Biochemist: A tryptophan on one of the target's helices sits in the site we're discussing, with a phenylalanine one turn away. The target is the CXXX repeat peptide modification system protein from Ruminiclostridium herbifermentans, possibly just one domain of it, and the binder is a nanobody.

Target sequence: MKEFIGKVTEEEKNEMLNLHKKKMGLEELPSRLDSIGLSDITKNIVLEKIILESQKVKADVQAWWNRMFEKYNWKKEEGKACHINFETREIFFD

Starting nanobody: QVQLQESGGGLVQAGGSLRLSCAASGNIFLLNDMGWYRQAPGKEREFVAGITYDGSTNYADSVKGRFTISRDNAKNTVYLQMNSLKPEDTAVYYCAVISGYLSGNVYFVDYWGQGTQVTVSS

Predicted starting complex, target first:
Amino acid sequence: MKEFIGKVTEEEKNEMLNLHKKKMGLEELPSRLDSIGLSDITKNIVLEKIILESQKVKADVQAWWNRMFEKYNWKKEEGKACHINFETREIFFD
Amino acid sequence: QVQLQESGGGLVQAGGSLRLSCAASGNIFLLNDMGWYRQAPGKEREFVAGITYDGSTNYADSVKGRFTISRDNAKNTVYLQMNSLKPEDTAVYYCAVISGYLSGNVYFVDYWGQGTQVTVSS
Repeated sequence: MKEFIGKVTEEEKNEMLNLHKKKMGLEELPSRLDSIGLSDITKNIVLEKIILESQKVKADVQAWWNRMFEKYNWKKEEGKACHINFETREIFFD
Repeated sequence: QVQLQESGGGLVQAGGSLRLSCAASGNIFLLNDMGWYRQAPGKEREFVAGITYDGSTNYADSVKGRFTISRDNAKNTVYLQMNSLKPEDTAVYYCAVISGYLSGNVYFVDYWGQGTQVTVSS
């Protein structure tokens, strides 16, 4: 059951949307490497870079949530998932 | 499109064991931390166990020593081995793709599975 907790600005939503798009792109790349026949050495180099970039995106996502919770002073609820609706800019616990 | 499919739930007597599986579509498993949550009737959903993309594990105190989370990168699957089950372990168990953490143990989740029922009878 979703519990509404707040709403973010258009600029804040766009920042997270851009991170989300980058995350989705990185998640698709390993499958594509398997399908294009790269050498094992080249594939491992590219995979290592994908992993490093994914960790940077995860850090940016974490920093965004930290900033939103601090800015808006939302109540923290241990053990619940937190989501954004990109159309309405609304934030929910799930 | 990411999809999570849980399996392995069922009815078991107290003291018994079950193994839950969660298969993720695509190769997103390699890049993501994964977790299990559960929700008992009339209670809030709670964290059970997590495993990072590189294999480090974390457990709720109520399940330490009884439950083991593991992953199989070749099968894009995460597992929850549940031993010494108790009636209070009865819940719907959800697989999750974890996207982040807040101070303490609050996890941010990108995707939830549909859930699998575990029922432990006395």

Structural biologist: Every structure and outcome here is computed, and none has been tested at the bench. Numbering runs sequentially along each chain, with no antibody scheme. That tryptophan is the target's W65, and the binder's CDR3 lies against it, while CDR1 meets the helices carrying target K23, E27 and I50.

Biochemist: Tell me if swapping in Y53F, G100V and N105L together compromises the starting binder.

Structural biologist: Yes, predicted binding is severely compromised. Binder Y53, in CDR2, rested on target Q55, while in CDR3 G100 grazed target Q62 and N105 grazed target E78 and G79. The variant has no reliable placement, so I can't apportion blame among the three.

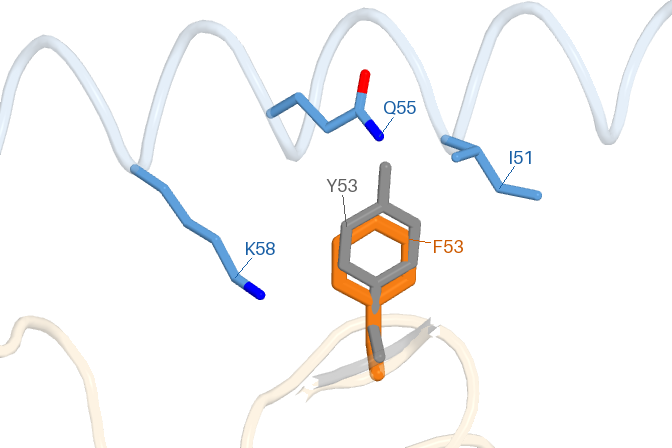
Y53F near target I51, Q55 and K58, with the old side chain gray, the new one orange and target residues blue. Only one of the repeated predictions is pictured each time, with dashes for its possible hydrogen bonds; the text follows the consensus of the predictions, so the two can differ.

Biochemist: Would you keep a variant with Y53L and Y101L, or drop it?

Structural biologist: Either way; predicted binding hardly shifts, so the start remains the running best. Binder L53 leaves target Q55 and only brushes target K58. In CDR3, L101 keeps the tyrosine's hydrogen bond to target Q62, which comes from the backbone and needs no ring. Binder E44 also ends up near the like-charged target E77.

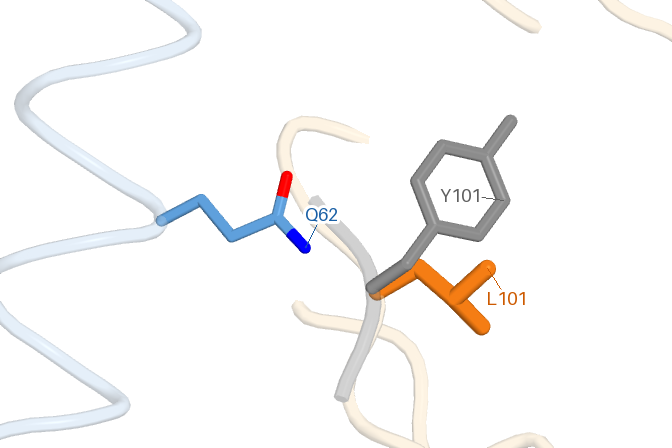
Y101L beside target Q62.

Biochemist: Does binding survive L102P, N105D and F108H intact?

Structural biologist: No, it's predicted to weaken. Binder L102 lay against target N66, F69 and K76, and binder F108 against target W65, F69 and C82. The new arrangement is uncertain. Proline constrains the loop and histidine is more polar than phenylalanine, so either might disturb that hydrophobic cluster, though N105D could contribute too.

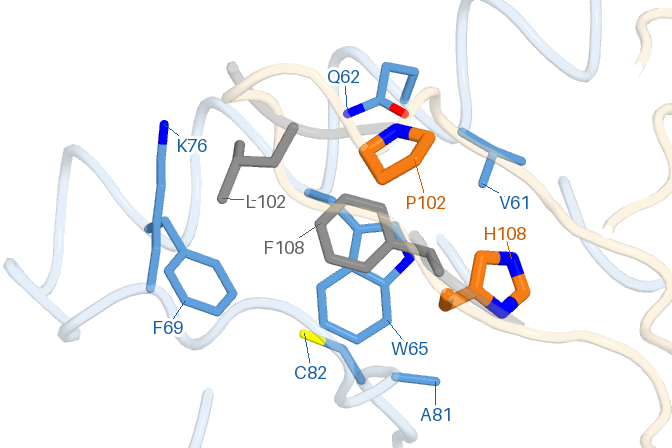
F108H and L102P around target W65, F69, K76 and C82.

Biochemist: Suppose G100Q alone were introduced. What would happen?

Structural biologist: Binding would probably weaken. The glycine just skimmed target Q62, and with glutamine the model can't settle on a binding mode. The earlier G100V variant also suffered, so I infer that this spot lacks room for a side chain or needs glycine's backbone freedom.

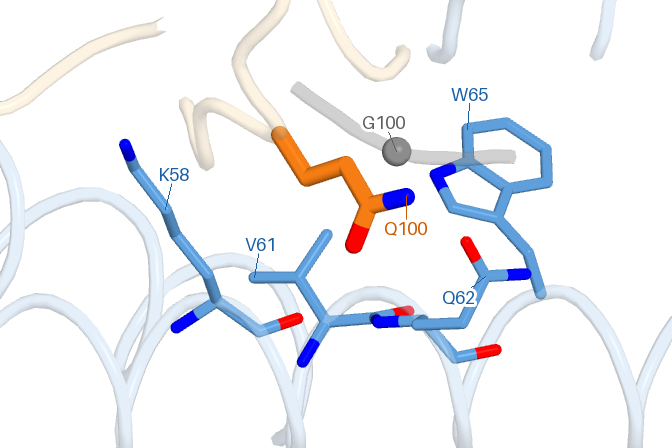
G100Q, laid onto the earlier design's pose, near target K58, V61, Q62 and W65.

Biochemist: Would trading the running best for the L31D, N32Y variant improve our hit?

Structural biologist: No, it's a predicted setback. In CDR1, L31 nestled among target L26, E27, I50, I51 and S54, and N32 hydrogen-bonded to target K23 and E27. The variant can't be placed with confidence. A carboxylate in a greasy patch and a bulky ring in a small polar slot are both plausible culprits.

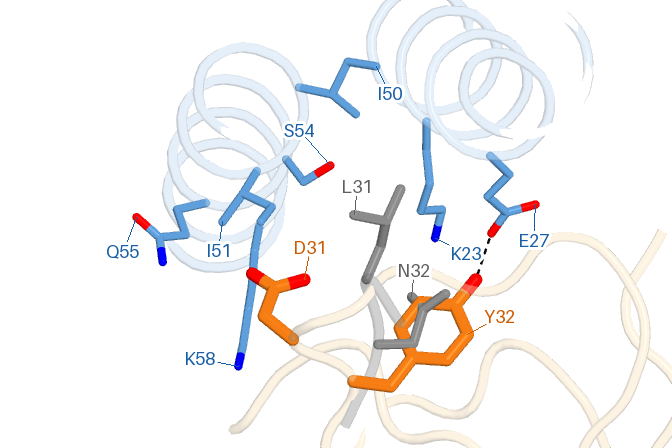
L31D and N32Y among target K23, E27, I50, I51 and S54.

Biochemist: Tell me if L102M, N105R and F108N compromise binding.

Structural biologist: They do, in the prediction, and no dependable pose emerges. Methionine keeps binder position 102 hydrophobic, but asparagine can't offer the broad face that F108 presented to target W65 and F69. I suspect that loss, although the three swaps aren't separated.

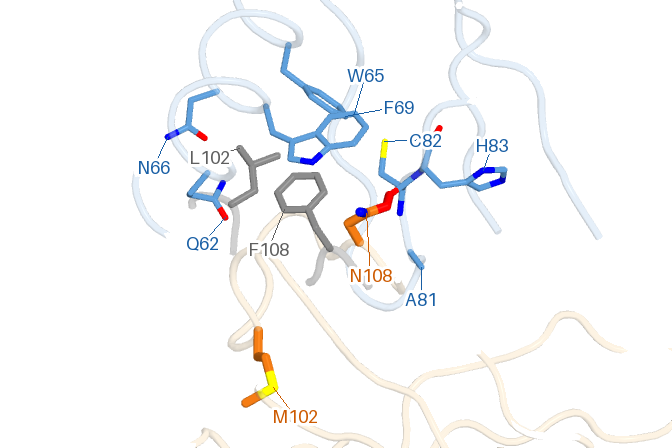
F108N and L102M near target W65, N66, F69 and C82.

Biochemist: Keep or drop G104L?

Structural biologist: Drop it here; modelled binding suffers. This CDR3 glycine had no steady contact with the target, and the leucine variant has no trustworthy pose, so contacts don't explain the result. The shape of the loop may be involved.

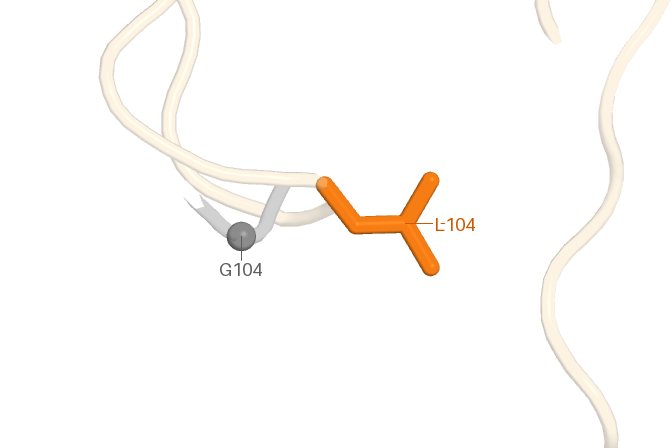
G104L, with no target residue close enough to be drawn.

Biochemist: Does binding come through Y101D and Y107R intact?

Structural biologist: Yes, it's expected to stay about level, and the running best stands. Binder D101 retains the backbone bond to target Q62. Binder Y107, in CDR3, lightly touched target K80, A81 and C82, whereas the arginine forms a salt bridge with target E78. Elsewhere, binder Y53 gains target I51 and binder L31 loses target L26. A new salt bridge needn't bring a net gain.

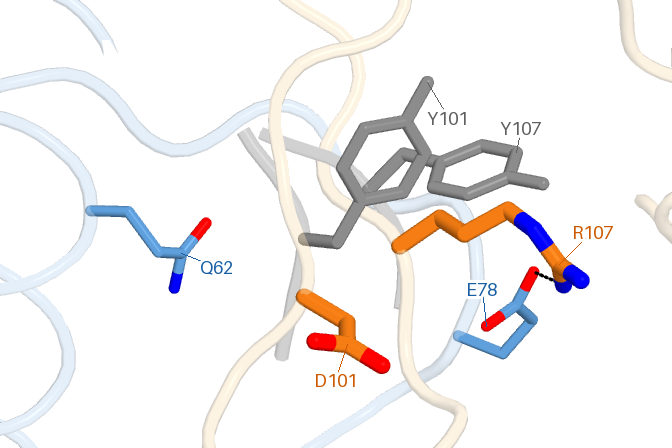
Y107R and Y101D with target E78 and Q62.

Biochemist: Suppose we put N27D into CDR1?

Structural biologist: Binding would likely improve, and this becomes the running best. The asparagine sat against target P30 and hydrogen-bonded to target S31; the aspartate keeps that bond and leans on S31 instead. Binder Y53 moves from target Q55 to K58, and binder L31 loses its packing with target L26 and E27. A carboxylate is a good acceptor for a serine hydroxyl, but the contacts don't clearly account for the gain.

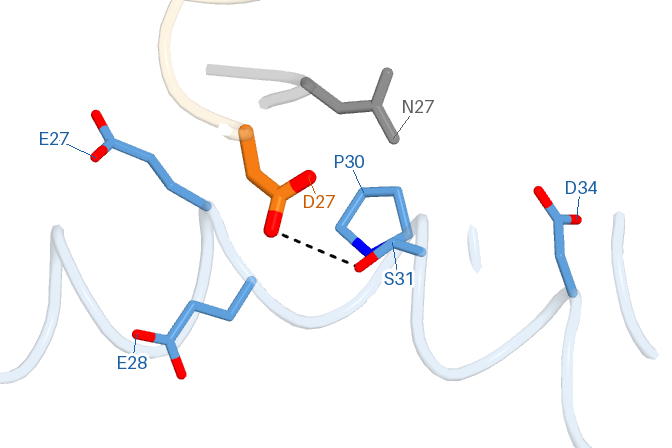
N27D near target P30, S31 and D34.

Biochemist: Would adding G104S to that improve our hit?

Structural biologist: No, the model calls it a large setback. Binder G104 now skims target E78 and G79, and with serine the pose becomes unreliable. Since leucine also hurt, this version of the loop may depend on glycine's flexibility.

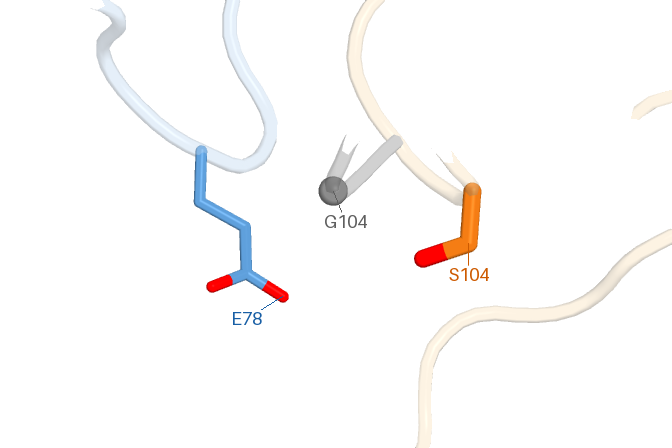
G104S, laid onto the earlier design's pose, near target E78.

Biochemist: Tell me whether Y53V with F108D compromises binding.

Structural biologist: Yes, heavily, by prediction. Binder Y53 lay along target K58, and binder F108 covered target W65, F69 and C82; the variant has no convincing placement. Leucine at binder position 53 was tolerated, so I lean toward blaming the charge aimed at the aromatic patch.

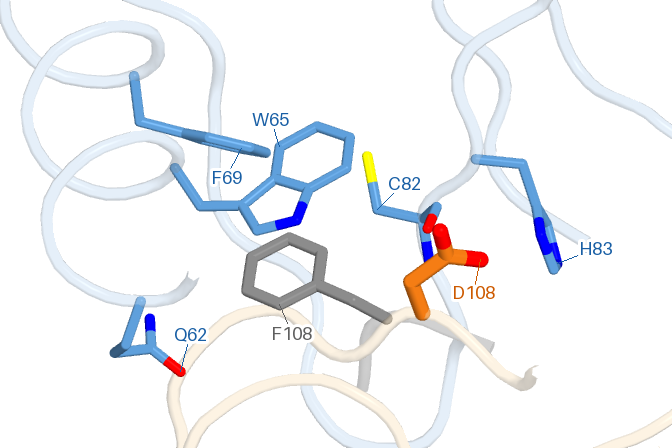
F108D facing target W65, F69 and C82.

Biochemist: Would you keep Y111R or drop it?

Structural biologist: Keep it; predicted binding improves, giving a new running best. This tyrosine at the end of CDR3 made only glancing contact with target H20 and M24. Arginine lies against M24 and forms a salt bridge with target E27, a good use of its long stem and charged tip. That apparently outweighs being near the positive target K23 and losing binder Y53's contact with target K58.

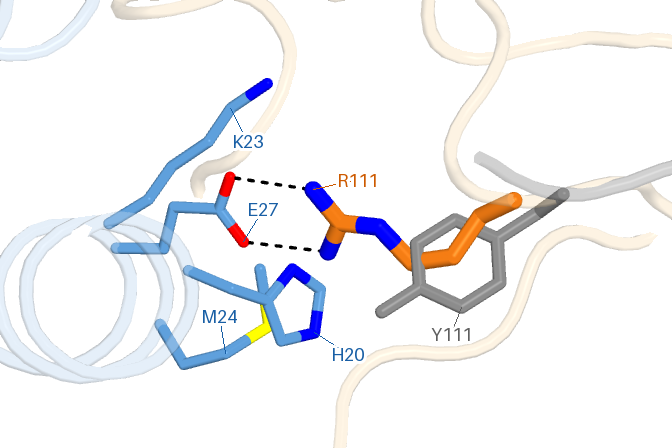
Y111R among target H20, K23, M24 and E27.

Biochemist: Does binding survive L102I and S103G?

Structural biologist: Yes, and it's predicted to improve, so both carry forward. Binder I102 still lies against target F69 and K76, and adds a backbone hydrogen bond to K76. Binder G103 gives up the serine's bond to that lysine and hardly reaches it. Glycine may let the loop settle differently, but neither swap is isolated.

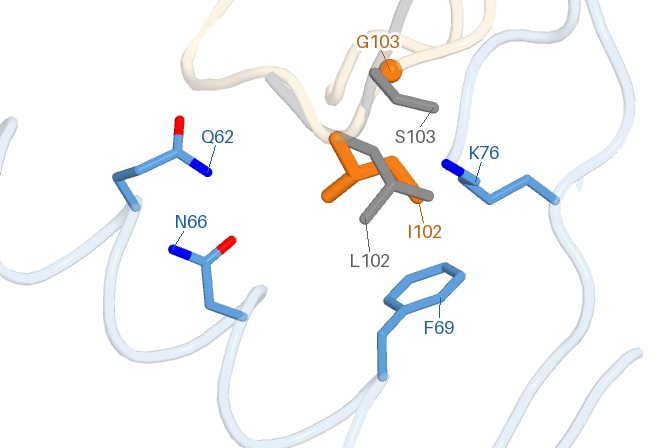
L102I and S103G near target F69 and K76.

Biochemist: Suppose I102L, G104L and V106T went in together. What then?

Structural biologist: Binding would likely improve, and this takes over as the running best. The restored binder L102 loses the backbone bond to target K76, but touches target F93 as well as F69 and K76. Binder L104 keeps the glycine's main-chain bond with target G79 and adds packing along target K76, E77 and E78. Binder V106 only skirted that loop; threonine, similar in shape but bearing a hydroxyl, hydrogen-bonds to the backbone of target E77, G79 and K80 and rests on K80 and F93. The binder's framework Y37 also engages target K80, as binder E44 stops packing there, and binder L31 gains target I50.

G104L hurt on its own in the starting design, so context matters. Perhaps the glycine now at binder position 103 supplies the flexibility, though no single swap can take the credit.

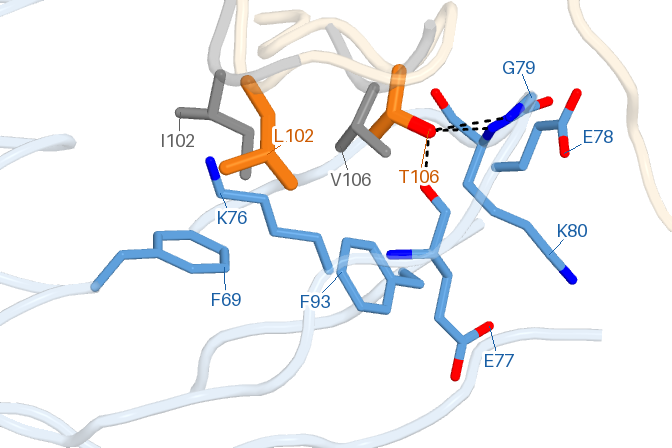
V106T and I102L with target F69, K76, E77, G79, K80 and F93.

Biochemist: Would trading that for the Y53Q, S99D variant improve our hit?

Structural biologist: No, the predicted change is lateral, so neither swap is kept. Binder Y53, by now back on target Q55, gives way to a glutamine that hydrogen-bonds to target K58. In CDR3, the loosely engaged S99 becomes an aspartate that pairs with target K23 and touches target V61. But binder N32 loses its bond to K23, so the lysine may simply have changed partners.

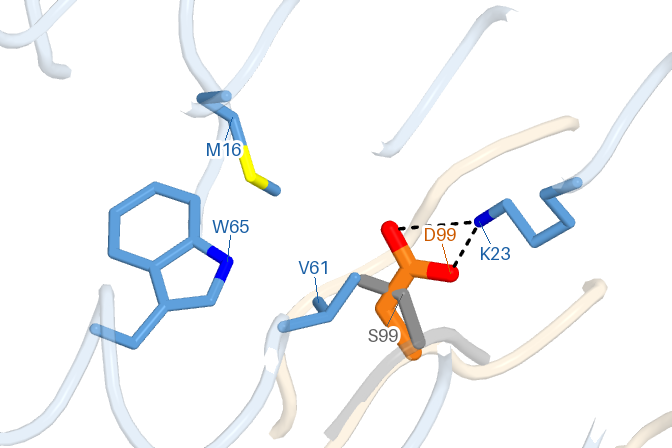
S99D near target K23, V61 and W65.

Biochemist: Tell me if N32Q and F108D compromise binding.

Structural biologist: Yes, predicted binding falls sharply, and the pose is in doubt. Glutamine lengthens the amide that linked the binder to target K23 and E27, and aspartate removes the ring from target W65, F69 and C82. Every variant replacing binder F108 has fared poorly, though always with other swaps alongside.

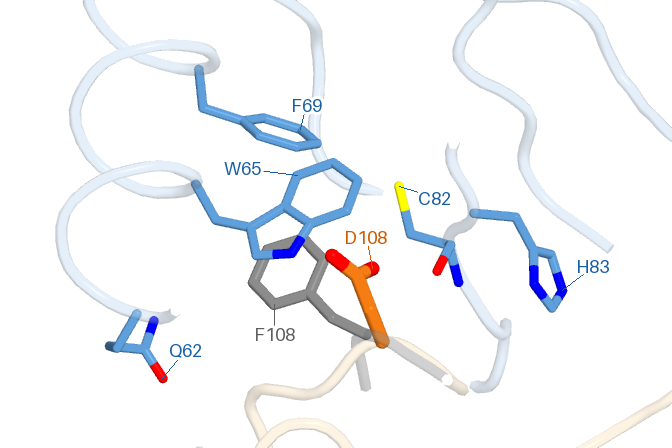
F108D, laid onto the earlier design's pose, beside target W65, F69 and C82.

Biochemist: Keep or drop N32E with Y101N?

Structural biologist: Drop it; computed binding suffers badly. Binder E32 makes a salt bridge with target K23 but sits near the negative target E27, where asparagine bonded to both. Binder L31 loses target E27 and I50, binder L102 shifts from target K76 toward W65 and C82, and binder D61 nears the like-charged target E78. Binder N101 keeps the backbone bond to target Q62, and that position has tolerated other swaps, so I suspect the glutamate.

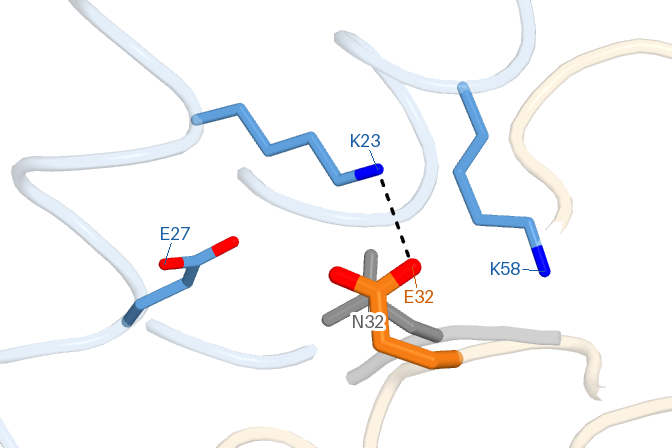
N32E with target K23, E27 and K58.

Biochemist: Which design comes out best overall?

Structural biologist: The one carrying N27D, S103G, G104L, V106T and Y111R. It's predicted to bind far better than the start, with a confidently modelled interface.

Final nanobody: QVQLQESGGGLVQAGGSLRLSCAASGDIFLLNDMGWYRQAPGKEREFVAGITYDGSTNYADSVKGRFTISRDNAKNTVYLQMNSLKPEDTAVYYCAVISGYLGLNTYFVDRWGQGTQVTVSS

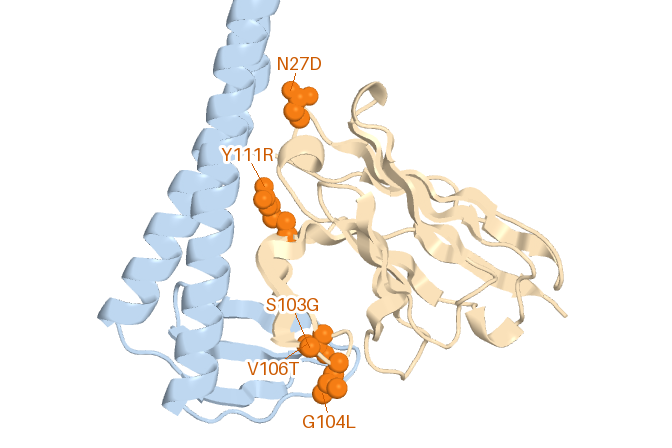
The final complex, with the target pale blue, the binder pale orange and side chains that differ from the start as orange spheres.

Biochemist: So what does this target want from a binder?

Structural biologist: The predictions favor hydrophobic anchors: binder F108 on target W65, F69 and C82, leucine or isoleucine at 102 beside target F69, and binder L31 near target I50 and I51. They favor a CDR3 that follows target K76 through C82, with binder G103, L104 and T106 as a set, and binder Y107 and V109 pairing with the target's backbone.

Around the target's oppositely charged K23 and E27, they favor neutral asparagine at binder position 32, with binder D110 matching the lysine and binder R111 the glutamate. Aspartate is preferred to asparagine at binder position 27, for unclear reasons, while 53 and 101 look more forgiving.

They argue against enlarging binder G100 or changing 104 in isolation. Less firmly, since those swaps came in groups, they disfavor polar replacements for binder L31 or F108, and a larger or charged residue at 32.